Student: The target is an acetyltransferase: MIEGIKFIKAEEKYIYSYWQTFDKIAKERKYLAMDEAFPFEETVEFIKNTINKNLPQLFIIDLESDNCIGWCDVLPKTEKVGYLGMGILKEYREKGIGSSLLKQIIDLSKEYGYEKIELDVFKSNSRAIHVYKSLGFVEVNTISSGFTWNDRPVKEEVIQMELTLI

The starting minibinder is: MKESKYKSINIWVEDKNGERVDATFYIDEEDFGKSNTIEVEVEVRGKTHTVEVPFSPNLIFHLFEALQELVQ

Predicted structure:
């Protein structure tokens, strides 16, 4: 158990702090393709839907503040293929939390019935790539691409990775 | 019909020949969060397509994959 935090299945109580955490990480403009959170009302609908469907989704809760400070989810791309997303607030990074969270979401994904987990990650995010590889993810493709979102141009190679569960 | 608020996203990928292909995706923000998928309109190579992609925090990555498939 990593001190001062717990992992829980997503709960409606934490939607507001989840939304704030997502927004903060997105605004770092370094790790997520999104550069800000979705509007709050749409975020509430999204989380309620994922809870109702019992999808693999974990929140990281700081025990002192009782706030969500990170998440990991594996949402359906197909019935048998899940798509991984995760984020952790800056001050909680590099403490082994990401690896522990991934181990748990992988177990939940097997229990849910996925046969494979896929993800995309910016090539520049070498730390995340290292963590994914340490858990058995392999690189399967690279896309040379770019985008503009909210008038912010981004040029990043995207690495596609996958983990076979069965 | 009431006017919807659209967000446009400009995305490009390199095709198999190394050529840059630009596209514009149009997303109605009122559709966010209502389903596990979202229909988006995309203009690419002078044609308009409607694609259905997963709706999640990974939306931009899903749009990359959709464009990659269209330009093959």

Tutor: All structures and effects on binding here are computed predictions, not measurements.

Student: What does the binder substitution F61Q do?

Tutor: It gives a predicted loss. F61, on the binder's helix, rests against target A33, D120, F122 and V158. With glutamine the binder cannot be placed reliably, which suggests this largely nonpolar patch suits a hydrophobic ring.

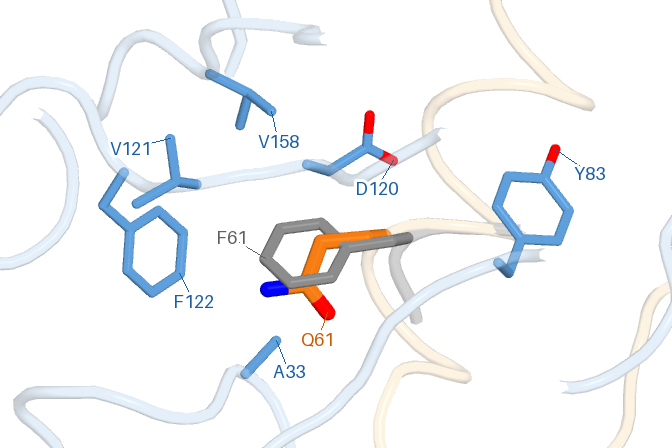
F61Q near target A33, D120, F122 and V158, with the old side chain gray, the new one orange and target residues blue. These views use one predicted model apiece and draw its polar contacts as dashes; a bond that most other predictions lack is treated as absent in the text.

Student: And G33F+E65Y?

Tutor: That design is predicted to bind worse. Binder loop residue 33 trades a backbone hydrogen bond with target N49 for packing against E42. On the helix, Y65 hydrogen-bonds to target D120 and Q160 but lacks glutamate's salt bridge to K77. Either trade could be responsible.

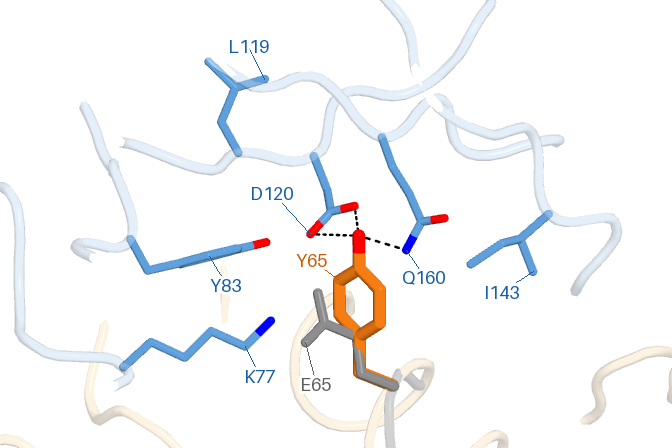
E65Y near target K77, D120 and Q160.

Student: What about L59E+F61L?

Tutor: The pair is predicted to diminish binding. Binder residue 59 loses its packing against target F38, while L61 keeps target A33, D120 and F122 but loses V158. Both remove nonpolar contact from the helix, a plausible cost.

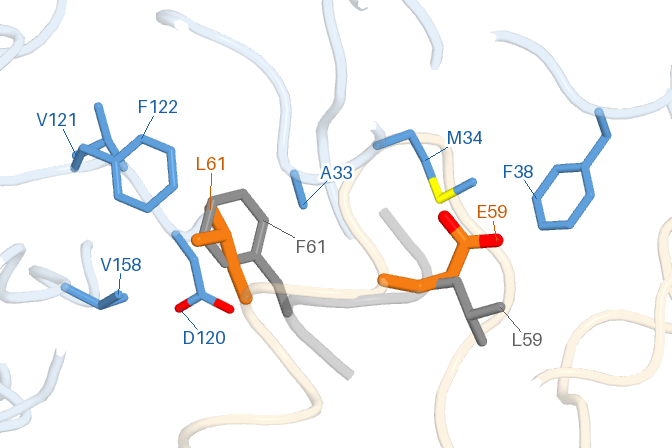
L59E+F61L near target F38, F122 and V158.

Student: How does K34E+F61I fare?

Tutor: It is a predicted loss, with no dependable binding geometry. Binder loop residue K34 only grazes target E45 and N49, so losing the F61 ring is a likely cause, though the charge reversal may contribute.

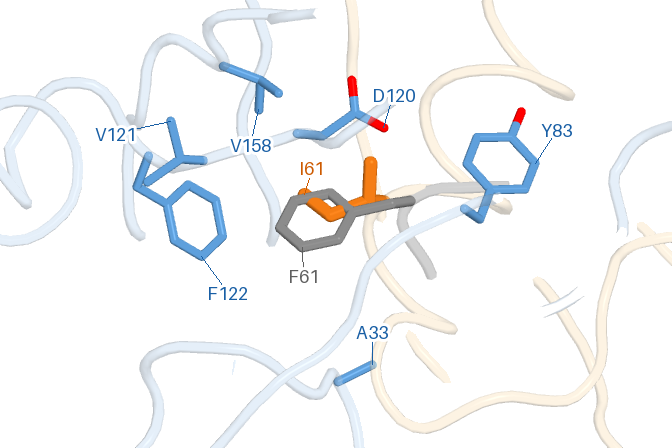
F61I near target A33, F122 and V158.

Student: And I9A?

Tutor: Predicted binding is about the same, so the starting design remains the current lead. On the binder's first strand, alanine still meets target W149, suggesting that isoleucine's extra bulk adds little.

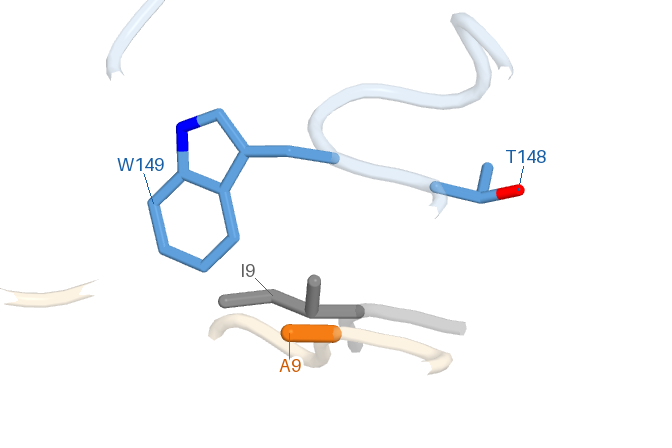
I9A beside target T148 and W149.

Student: What does N58K+F61L do?

Tutor: It brings a large predicted loss. N58, just before the binder's helix, lies against target Y83, but the variant's placement is too uncertain to compare contacts. F61L fares less badly alongside L59E, so lysine may add a penalty.

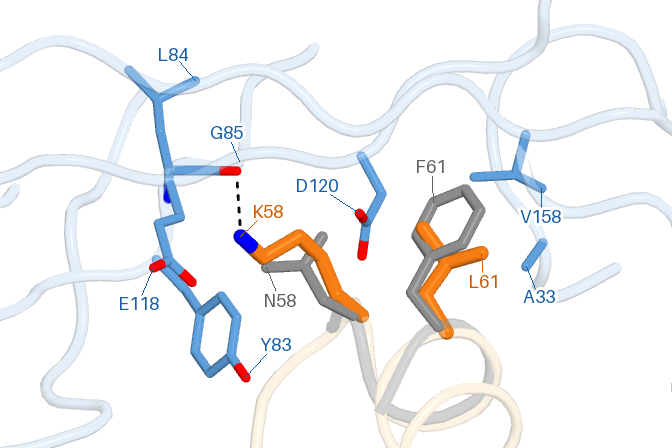
N58K+F61L near target A33, Y83 and D120.

Student: And I11V?

Tutor: There is little predicted change, and it is not kept. Binder strand residue I11 sits against target F147, which the shorter valine only brushes. That extra reach seems dispensable.

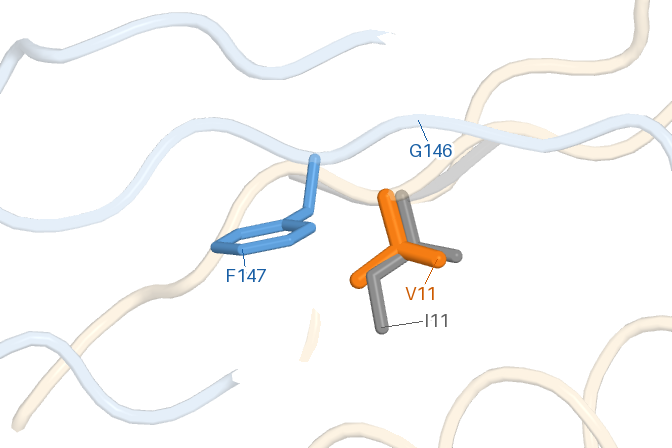
I11V beside target G146 and F147.

Student: What about N58D+E65R?

Tutor: This is a predicted gain and becomes the current lead. Binder E65 sits near the like charge of target D120, whereas R65 forms salt bridges with target E118 and D120 and hydrogen-bonds to the L119 backbone. That probably outweighs repulsion from target K77. Binder D58 keeps target Y83 but lies near acidic D73; the substitutions' shares cannot be separated.

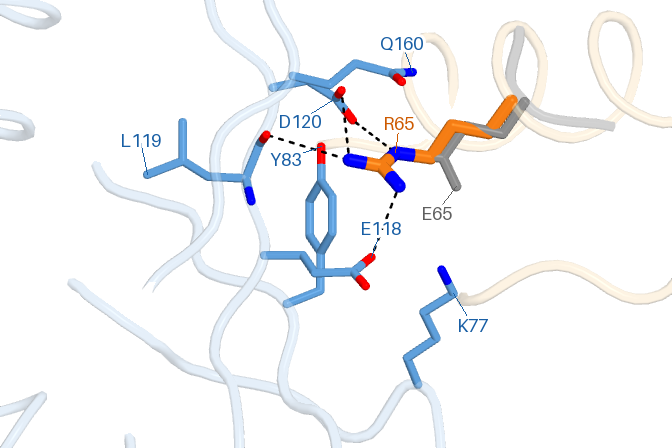
E65R near target K77, E118 and D120.

Student: How does F64I fare on that background?

Tutor: It is predicted to bind better and is kept. On the helix, phenylalanine lies across target S145, G146, F147 and V158. Isoleucine retains target F147 and reaches I143, so its branched shape may fit this strand surface better.

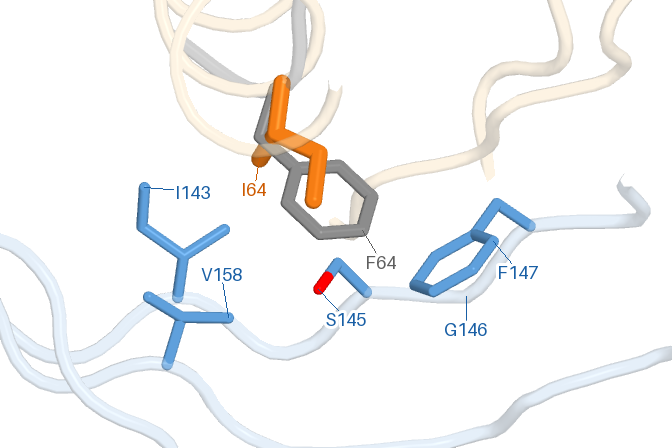
F64I near target I143, F147 and V158.

Student: And E29I+L59I?

Tutor: They are predicted to boost binding, and both carry forward. Binder loop residue 29 now packs against target E42, perhaps relieved of charge repulsion, while I59 only skims target M34 and F38. Binder D58 gains packing with target L32 and a hydrogen bond to the A33 backbone, and is no longer near D73, so the benefit may be partly indirect.

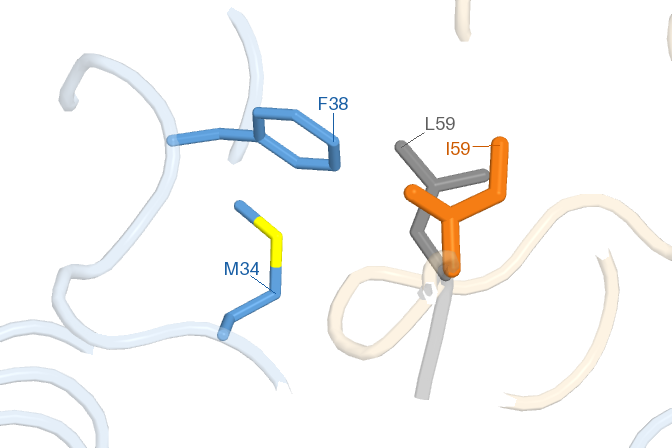
L59I beside target M34 and F38.

Student: What does I59M+F61R do?

Tutor: The design is predicted to bind far worse, and no trustworthy arrangement emerges. Putting a charge into F61's mostly hydrophobic site is probably costly despite nearby target D120, though methionine's part is unknown.

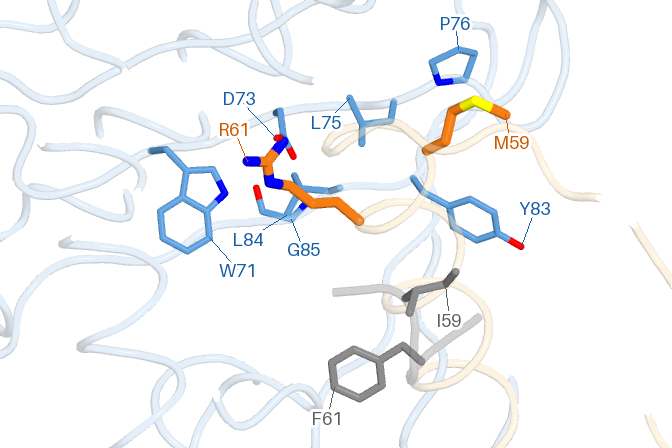
I59M+F61R, laid onto the earlier design's pose, near target D73, L75 and Y83.

Student: And W12K+P57M?

Tutor: The predicted loss is large. Binder W12 lies against target S145, G146 and K155, pairing its backbone with G146. K12 pairs with target T148 instead, and binder V13 and E14 lose their packing, suggesting the strand slips. Binder M57 adds target F38 and T43 to proline's F22 and F46, but extra contacts need not mean a better fit.

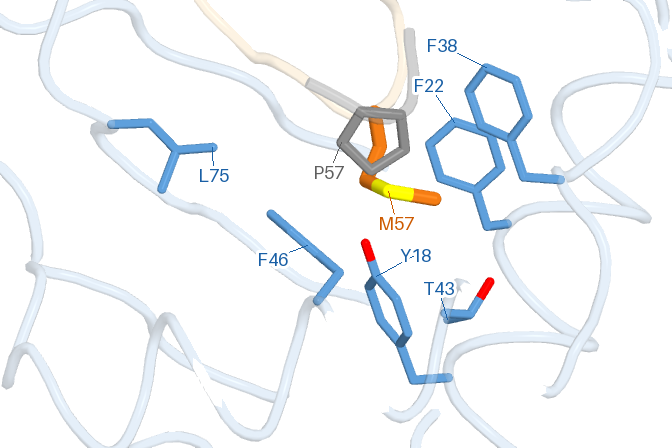
P57M near target F22, F38, T43 and F46.

Student: What about F32I?

Tutor: A predicted gain puts it in the current lead. This binder loop position meets target F38 and E42 with either side chain. Binder I64 picks up target S145, but the contacts do not clearly explain the improvement.

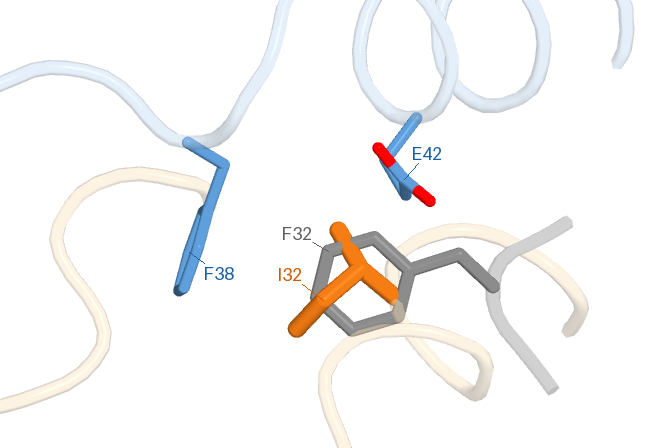
F32I beside target F38 and E42.

Student: How does V13Y+I29N fare?

Tutor: It is predicted to bind worse. Binder strand residue 13 still meets target I143, but N29 gives up isoleucine's packing against target F38, P39 and E42. That lost nonpolar cover seems the likelier cause.

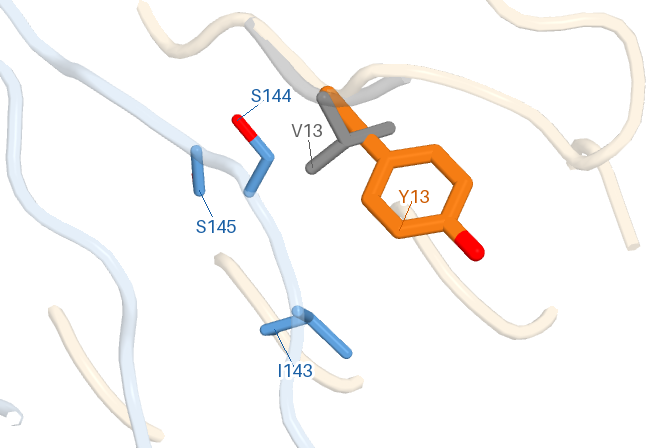
V13Y beside target I143, S144 and S145.

Student: And I11M+D58S?

Tutor: They are predicted to diminish binding sharply. Binder M11 keeps target F147. In the current lead, D58 hydrogen-bonds to the backbone of target A33 and M34, whereas serine just rests against target Y83. A carboxylate suits backbone NH groups, so losing that anchor probably matters.

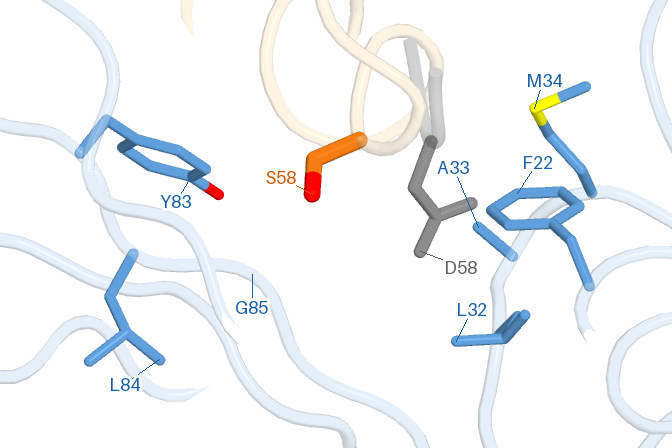
D58S near target A33, M34 and Y83.

Student: What does P57A do?

Tutor: It causes a large predicted loss. Alanine keeps target F22 but loses F46, and neighboring binder D58 loses its hydrogen bond to target A33. Proline's ring probably both fills this aromatic site and holds the loop in shape.

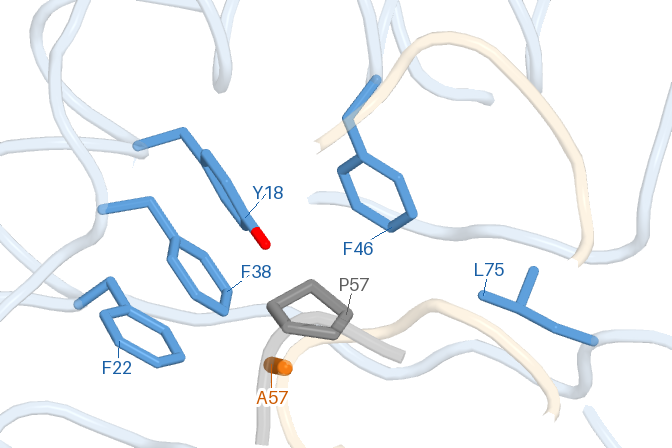
P57A near target F22 and F46.

Student: And K34D+R65K?

Tutor: That design is predicted to bind worse. Binder residue 34 loses its packing against target E45. K65 keeps the salt bridge to target D120 but not E118, suggesting arginine's broader charged group spans them better. The binder's first strand also loses packing, so the cause is unresolved.

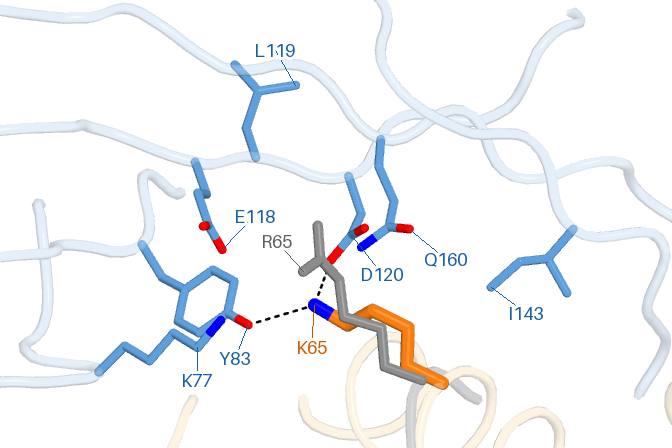
R65K near target Y83, E118 and D120.

Student: What about I60Q?

Tutor: Predicted binding is essentially unchanged, and I60 stays. On the helix, glutamine keeps target A33 and M34 but loses F147 and W149. New salt bridges from binder K7 to target D35 and E36 may compensate.

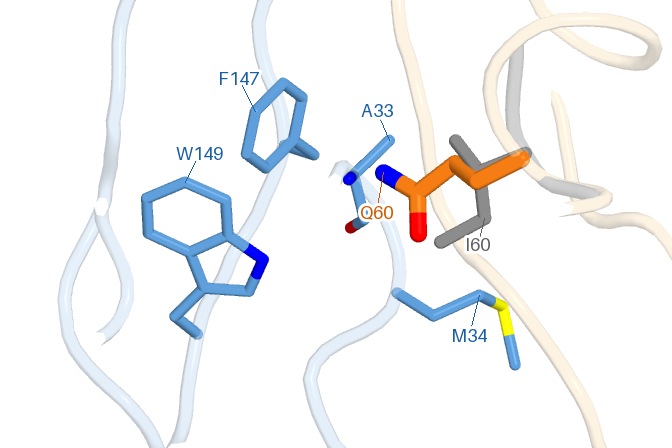
I60Q near target A33, M34, F147 and W149.

Student: Which design is best overall?

Tutor: The one carrying E29I+F32I+N58D+L59I+F64I+E65R, which has a confidently modelled interface and is predicted to bind far better than the start: MKESKYKSINIWVEDKNGERVDATFYIDIEDIGKSNTIEVEVEVRGKTHTVEVPFSPDIIFHLIRALQELVQ

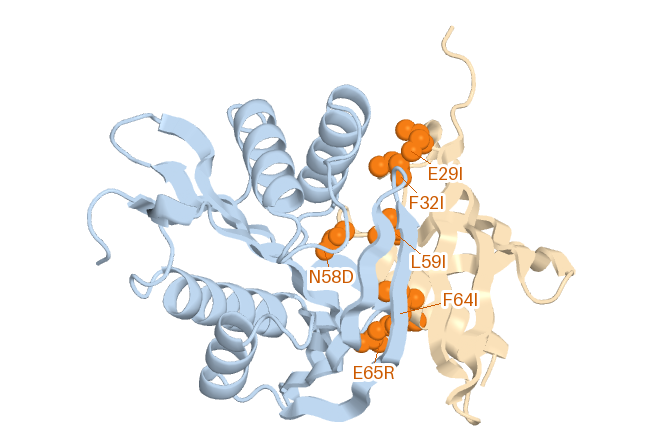
The final complex, with the target pale blue, the binder pale orange and side chains that differ from the start as orange spheres.

Student: What does this target want from a binder?

Tutor: The predictions favor a binder strand whose N10, W12 and E14 pair backbones with target T148, G146 and S144. Before the helix, they favor proline at 57 against target F22 and F46, and aspartate at 58 for the target backbone at A33 and M34. On the helix, they favor phenylalanine at 61 in the mostly nonpolar patch, isoleucine at 64 by target I143, and arginine at 65 for target E118 and D120. Isoleucines at binder 29 and 32 suit the surface around target F38 and E42. The preferences at 29, 58 and 65 are inferred from paired substitutions.

The binder tolerates I9A, I11V and I60Q individually. The predictions argue against shrinking P57 or replacing F61 and, less certainly, against lysine at 12, serine or lysine at 58, and glutamate at 59.